Editing a minibinder against a StcE beta-sandwich protein

The target is the metalloprotease StcE beta-sandwich domain-containing protein from the Stenotrophomonas maltophilia group.

Target sequence: MKNTHRNTLLAALLVCLAPAAASAAEGYLTPATNNGSGYMPSGYTKLYFELGDGDWAAKLKLPGKPQQADHVVLSSLSSKYATLDAGKTAFADQVYLPVHDLSNIELRWTASSQRWDVVGGESARVVYGRNQPSQEIESSNHLVTQVGLYDTKRATSLGLPAWAPQGAVLVIANGSSNDVQVRPSSLAGNAGSVCNANQNCGFVYAADGKWHARQGHARVAAQAQLPAPTARWNDVFLGDPAEDIGMQPTMRLPAQGVEGDIYQITNLHGARFTRVLADHTDMPSGIYVTSAHRLVLRYDSARGLWIRQALR

Starting minibinder: MTPKEKILKAIAELLEAKLKKEIEEVKGKDPKKEKDLKKTLEQVEEVLKGGRFTEFNIDALIHLYKNV

Co-folded model of the target and the binder:
Amino acid sequence: MKNTHRNTLLAALLVCLAPAAASAAEGYLTPATNNGSGYMPSGYTKLYFELGDGDWAAKLKLPGKPQQADHVVLSSLSSKYATLDAGKTAFADQVYLPVHDLSNIELRWTASSQRWDVVGGESARVVYGRNQPSQEIESSNHLVTQVGLYDTKRATSLGLPAWAPQGAVLVIANGSSNDVQVRPSSLAGNAGSVCNANQNCGFVYAADGKWHARQGHARVAAQAQLPAPTARWNDVFLGDPAEDIGMQPTMRLPAQGVEGDIYQITNLHGARFTRVLADHTDMPSGIYVTSAHRLVLRYDSARGLWIRQALR
Amino acid sequence: MTPKEKILKAIAELLEAKLKKEIEEVKGKDPKKEKDLKKTLEQVEEVLKGGRFTEFNIDALIHLYKNV
Repeated sequence: MKNTHRNTLLAALLVCLAPAAASAAEGYLTPATNNGSGYMPSGYTKLYFELGDGDWAAKLKLPGKPQQADHVVLSSLSSKYATLDAGKTAFADQVYLPVHDLSNIELRWTASSQRWDVVGGESARVVYGRNQPSQEIESSNHLVTQVGLYDTKRATSLGLPAWAPQGAVLVIANGSSNDVQVRPSSLAGNAGSVCNANQNCGFVYAADGKWHARQGHARVAAQAQLPAPTARWNDVFLGDPAEDIGMQPTMRLPAQGVEGDIYQITNLHGARFTRVLADHTDMPSGIYVTSAHRLVLRYDSARGLWIRQALR
Repeated sequence: MTPKEKILKAIAELLEAKLKKEIEEVKGKDPKKEKDLKKTLEQVEEVLKGGRFTEFNIDALIHLYKNV
């Protein structure tokens, strides 16, 4: 009888506390504060899990008993790779956390699909041609990859990454004088593609484990009102006199976008700066963009907002 | 004002002072550089007048100071 009354009181207390705990249960852990383990505990509505050189685990596992809309933010300051168990994710294999990139990946649990989905995080990489006839692009957790080809940084045949986060964007910026064959491995439809000389070619990684072609890259003139994007990746450059690119005092993001579209704003002037307004973004105020950092924003169609990625 | 905001304001004021000094040093000697510095000074003075120094990352504002 005593145990029954204790259990009834504890159950009532837990019911009274559970809604508030679930709505406010954010946490921060490292392997050291997690019993030396990269195996993340359940029970947080948002968990920040961070690696460092003195505080590192080789293997990571997402919470085993997540609830709808639980978030995990994985980040690494470590010089060593760690692997994330791909179970209950859209990833095809183990996922390597990039070193020295200060990258993070934000994942959200979707109970209806029983899957962790990438919803944000750290952001762009640039991969150059290796001056070889054939090149494979390494898989990574980056949401955005630009492949830069020039006559001095060439490839004539490219293999796209074997895996990427769902919704990841890859753009081949073919600034070379030669066409580039995109090999059929990892492409939807099992057919190769050609990225013509002086063209940009875009791909989106889907849940089927394949890259699907889309217009990948546009160069957008710096202007006070940026247009709705026509590509997955939209570059704005400021302050490059070698390319006759002037300064722009202020810029506003467009009200419209497509899920996962990128605006990247790069200021090449060492002493001048531009103000990017908070309008249509998740930013609490405008931000000044100097040559110290690029500003990268990703469109979230569910919120109708451009979401600031970490400054690079 | 928070400590971060005080630091940002102080760096912006130092940048303004450095720009004024640099303009005087090139006055009559390098018209292109003088014009560029005056444009930068106008931007910094507008930032300070509007209190928008809080819209800088500290590293970005330090970077400007070093590059002037």

Every structure and change in binding here is a computed prediction, not a measurement.

Trial 1. Q: In the binder's third helix, Ala60 rests on target Thr290, while His63 hydrogen-bonds to target Ser291 and touches Ala292. Is Ala60Val + His63Asn beneficial, detrimental or neutral? A: Strongly detrimental, by prediction. No reliable bound arrangement emerges. Valine may crowd a spot sized for alanine, or the shorter asparagine may lose histidine's contacts. The starting design remains the parent, on which the next edits are made.

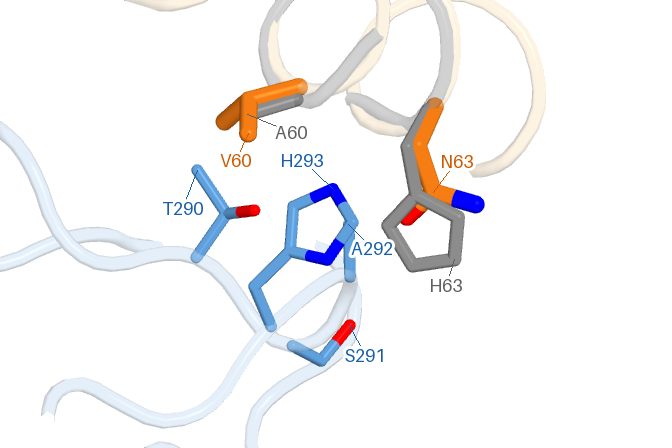
Ala60Val + His63Asn overlaid on the parent's pose near target Thr290, Ser291 and Ala292, with old side chains gray, new ones orange and target residues blue. Each close-up shows one of several predicted models, with close polar atoms joined by dashes; the description keeps to bonds found in a majority of the models.

Trial 2. Q: Binder Phe56, in a loop, lies against target Phe273, Tyr288 and Thr290, and binder Leu64, in helix 3, meets target Ala271, Phe273 and Thr290. Does Phe56Val + Leu64Tyr strengthen, weaken or preserve binding? A: It weakens it greatly, by this estimate. The binder cannot be placed with confidence. Valine probably leaves a gap beside the target's aromatic rings, while tyrosine may be too bulky for leucine's place.

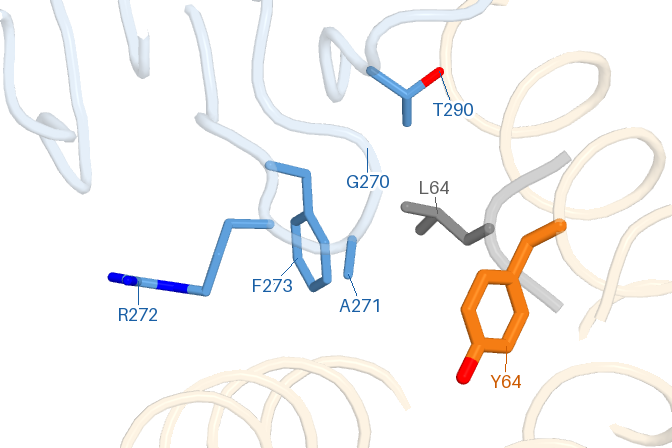
Leu64Tyr overlaid on the parent's pose beside target Ala271, Phe273 and Thr290.

Trial 3. Q: Phe56Trp + His63Ile enlarges the binder's ring against target Phe273 and Tyr288 and replaces the hydrogen-bond partner of target Ser291. Is it expected to enhance or reduce affinity? A: It is expected to reduce it sharply. The complex is too uncertain to show new contacts. Tryptophan may not fit where phenylalanine does, and isoleucine's side chain cannot hydrogen-bond, so either could be responsible.

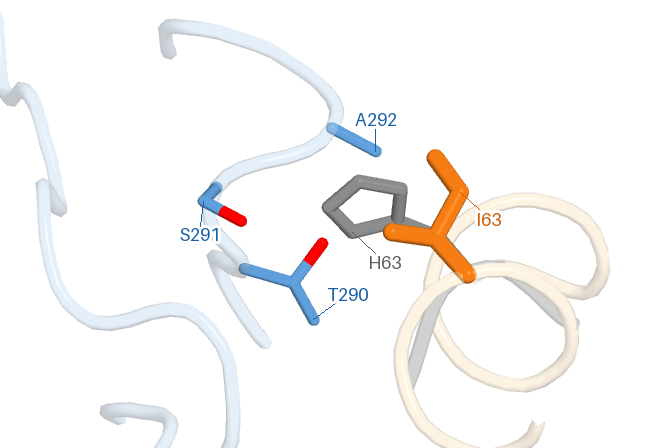
His63Ile overlaid on the parent's pose near target Thr290, Ser291 and Ala292.

Trial 4. Q: In the binder's loop, Gly51 has no steady target contact and Asn57 only grazes target Ile287 and Leu311. Which label fits Gly51Lys + Asn57Pro: beneficial, detrimental or neutral? A: Beneficial, as modelled. Pro57 now packs against those two target residues, and binder Asp59 gains contact with target His293. Lys51 finds no steady partner. Proline's nonpolar ring plausibly suits this greasy patch and stiffens the loop, though neither edit is tested alone. Both carry forward into the new parent.

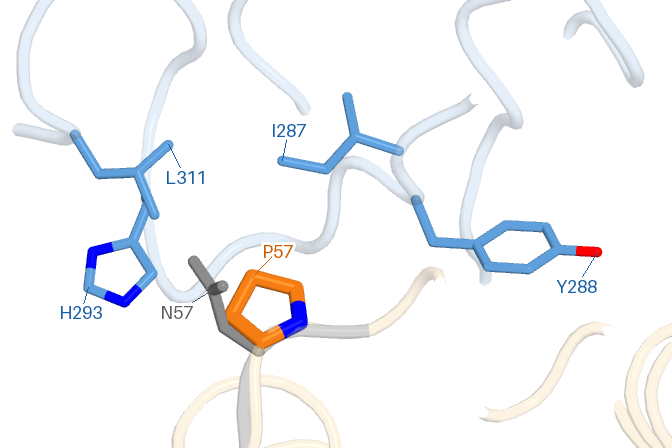
Asn57Pro beside target Ile287, Tyr288, His293 and Leu311.

Trial 5. Q: Binder loop residue Arg52 lies against target Tyr288, hydrogen-bonding to it, and also touches the target's like-charged Arg275. Binder Phe56 covers the neighbouring aromatic patch. Would Arg52Val + Phe56Asp strengthen, weaken or preserve binding? A: Predicted binding is far weaker, with no dependable pose. Any relief from charge repulsion is probably outweighed by losing arginine's contacts, by putting a charged aspartate against nonpolar rings, or by both.

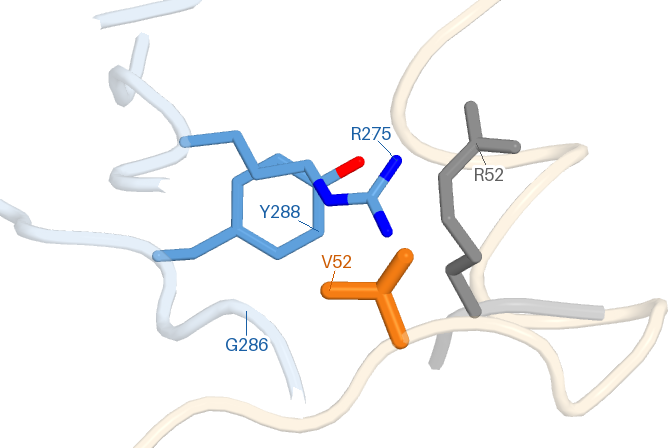
Arg52Val near target Arg275, Gly286 and Tyr288.

Trial 6. Q: Binder Phe56 contacts target Phe273, Tyr288 and Thr290, and binder His63 reaches target Ser291 and Ala292. Should Phe56Met + His63Leu enhance or reduce affinity? A: A large reduction is expected. The prediction settles on no clear placement. Both replacements are hydrophobic, but methionine lacks a flat ring and leucine lacks a polar group, suggesting that greasiness alone is not enough.

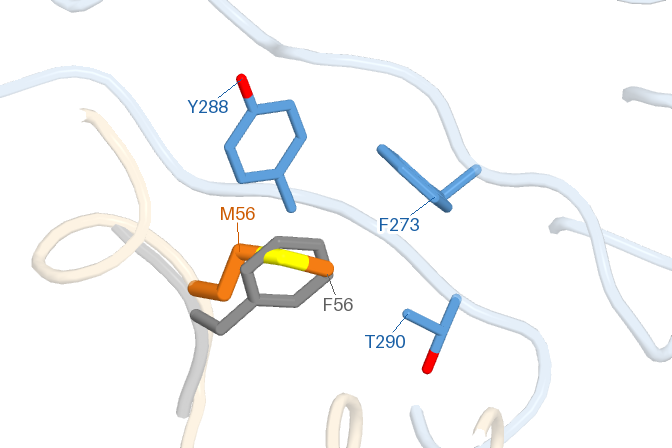
Phe56Met overlaid on the parent's pose against target Phe273, Tyr288 and Thr290.

Trial 7. Q: Binder Lys6, in helix 1, makes no lasting target contact, while Asn67, in helix 3, hydrogen-bonds to the backbone of target Gly270. Is Lys6Met + Asn67Lys beneficial, detrimental or neutral? A: Beneficial, according to the prediction. Lys67 leans on target Gly270 without the hydrogen bond, and Met6 stays off the interface. These contacts do not explain the gain, although lysine generally suits a helix better than asparagine. This variant becomes the parent.

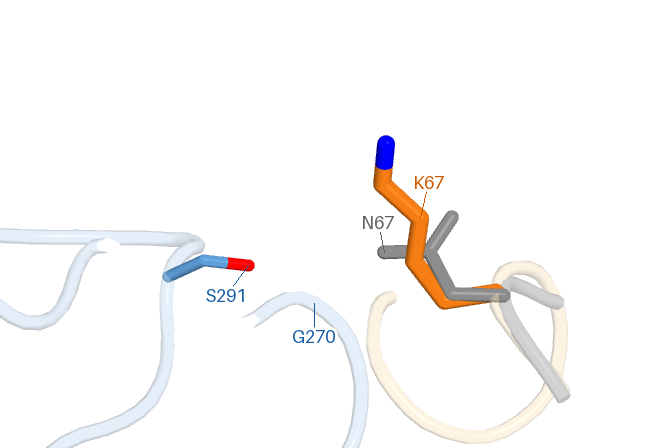
Asn67Lys near target Gly270 and Ser291.

Trial 8. Q: Binder Thr40, in helix 2, touches target Ala271. Binder loop residue Glu55 forms a salt bridge with target Arg275, lies along Ser285, Gly286 and Tyr288, and shares a backbone hydrogen bond with that tyrosine. Does Thr40Tyr + Glu55Thr strengthen, weaken or preserve binding? A: It weakens it severely, by this estimate. No trustworthy complex results. Threonine cannot supply the salt bridge, and tyrosine may crowd the target loop around Ala271.

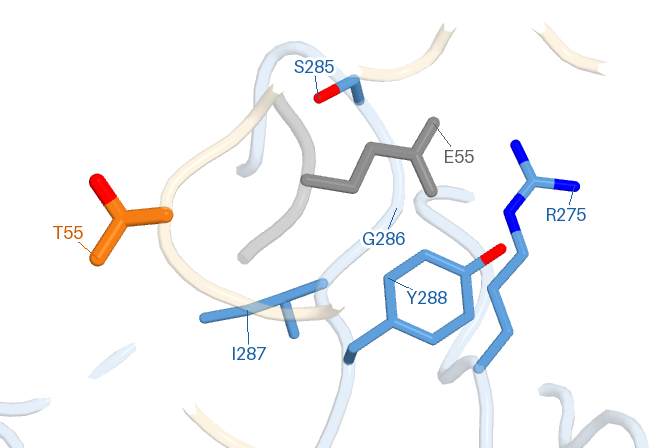
Glu55Thr overlaid on the parent's pose near target Arg275, Ser285, Gly286 and Tyr288.

Trial 9. Q: Binder Ala17, in helix 1, has no steady target partner, and binder Ala60 sits on target Thr290. Is Ala17Glu + Ala60Asp expected to enhance or reduce affinity? A: It is expected to reduce it greatly. Asp60 hydrogen-bonds to target Thr290 and His293, and binder His63 adds packing against target Ser291, but binder Asp59 loses its hydrogen bond and packing with His293. The new bonds may not repay that loss and the cost of partly burying a charge.

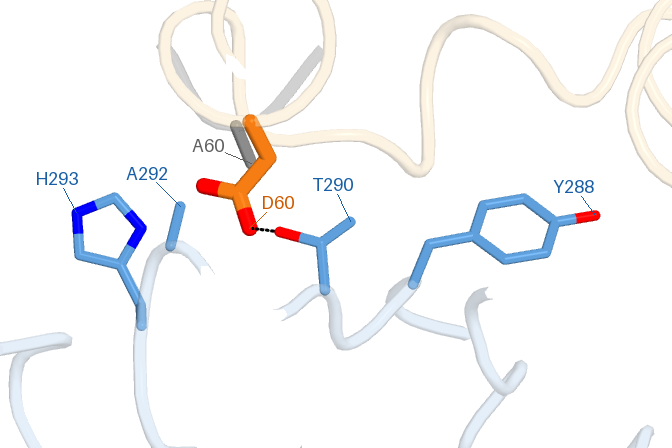
Ala60Asp among target Tyr288, Thr290, Ala292 and His293.

Trial 10. Q: Thr54Ala + Ala60Asp pairs the same edit beside target Thr290 with one at a binder loop position lacking steady target contact. Is it beneficial, detrimental or neutral? A: Highly detrimental, as computed. The binder shifts on the target, with Ala54 still unengaged. Asp60 again bonds to target Thr290 and His293 and now touches Ala292, while binder Asp59 again lets go of His293. The adjacent aspartates may be competing for one histidine.

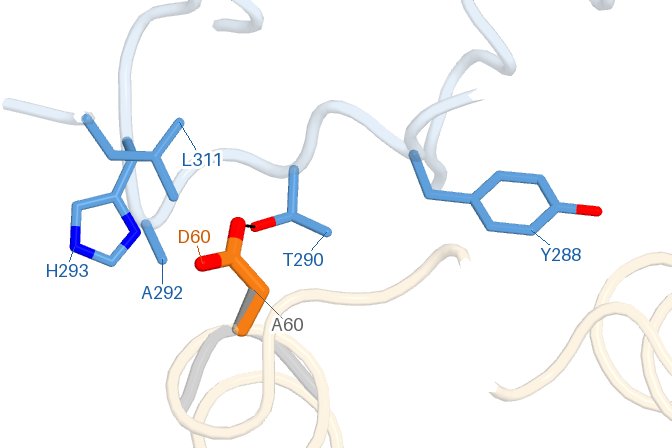
Ala60Asp with target Thr290, Ala292, His293 and Leu311.

Trial 11. Q: Binder Ala10 lies in helix 1, off the interface, while Ala60 faces target Thr290. Would Ala10Phe + Ala60Asp strengthen, weaken or preserve binding? A: It weakens it, by this estimate. Asp60 makes the same hydrogen bonds and presses against target Thr290, Ala292 and His293, and binder Asp59 again loses its hold. Phe10 has no steady target contact, and it is unclear why this drop is smaller. Asp60 is the common thread in these losses and their likeliest cause, though it is never tested alone.

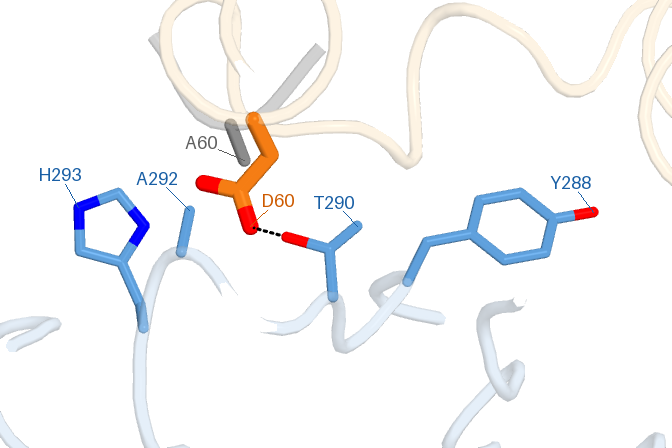
Ala60Asp near target Thr290, Ala292 and His293, with the parent overlaid on the variant's pose.

Trial 12. Q: Along the binder's second helix, Thr40 meets target Ala271 and Val47 nestles against target Phe273 and Tyr288. Should Thr40Phe + Val47Ile enhance or reduce affinity? A: A steep reduction is expected, and the binder's position becomes uncertain. Both edits add bulk, which may push a closely fitted helix away from the target.

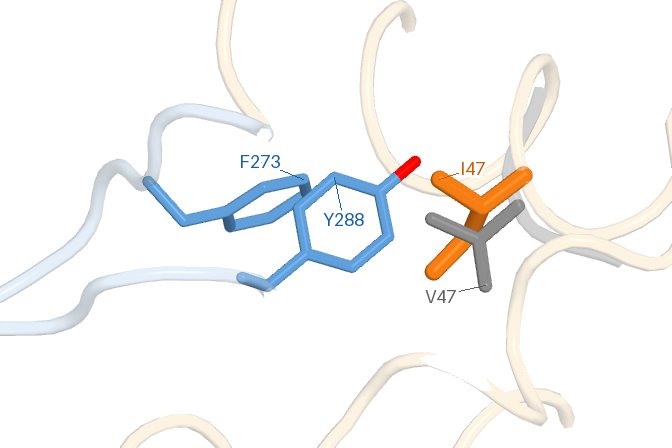
Val47Ile beside target Phe273 and Tyr288.

Trial 13. Q: Binder Val44, in helix 2, and binder Phe56 both touch target Phe273. Which label fits Val44Leu + Phe56Leu: beneficial, detrimental or neutral? A: Detrimental, by a wide predicted margin. No convincing pose is found. One side chain grows as the other shrinks, but the pair probably fails to recreate the original shape around the target's ring.

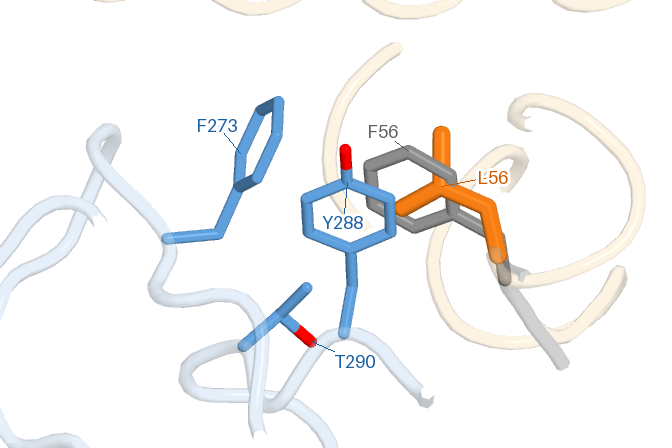
Phe56Leu against target Phe273, Tyr288 and Thr290.

Trial 14. Q: Binder Glu55 pairs with target Arg275, and binder Asp59, in helix 3, hydrogen-bonds to target His293. Does Glu55Lys + Asp59Tyr strengthen, weaken or preserve binding? A: Modelled binding is much weaker, and the new contacts cannot be read reliably. Lysine would turn a salt bridge into repulsion, and tyrosine may be too large to reproduce aspartate's bond.

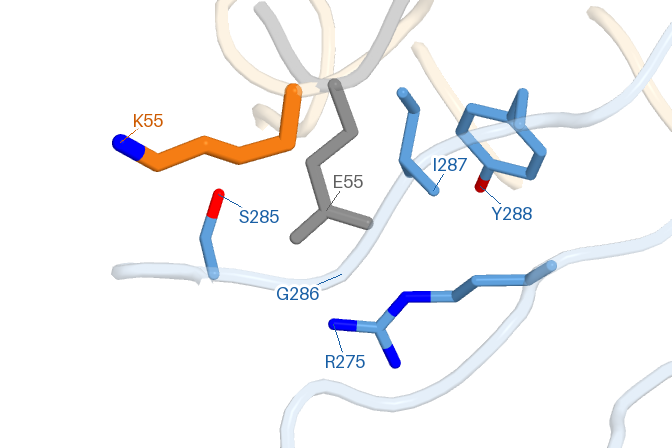
Glu55Lys overlaid on the parent's pose near target Arg275, Ser285, Gly286 and Tyr288.

The best design is the parent from trial 7, carrying Lys6Met + Gly51Lys + Asn57Pro + Asn67Lys. It is predicted to be far better than the start, with a confidently modelled interface.

Final sequence: MTPKEMILKAIAELLEAKLKKEIEEVKGKDPKKEKDLKKTLEQVEEVLKGKRFTEFPIDALIHLYKKV

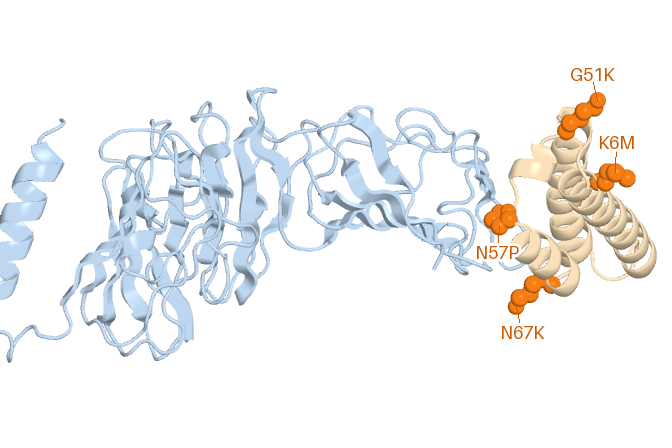
The whole final complex, with the target pale blue, the binder pale orange and side chains that differ from the start as orange spheres.

What does this target want? The predictions favor a closely fitted nonpolar surface over target Phe273 and Tyr288, supplied by binder Val44, Val47, Phe56 and Leu64, with Pro57 extending it to target Ile287 and Leu311. Around that core, they favor polar partners on the binder: acidic Glu55 for target Arg275, Asp59 for target His293, His63 for target Ser291, Arg52 for target Tyr288, and Gln43 for the backbone of target Phe273.

They also favor keeping binder position 60 small and uncharged, and avoiding large rings at 40, loss of the acid at 55, or replacement of Phe56 or His63. Because every trial pairs its edits, these preferences are inferences. Above all, judge a new hydrogen bond by what it displaces, since here the predictions favor preserving the existing fit.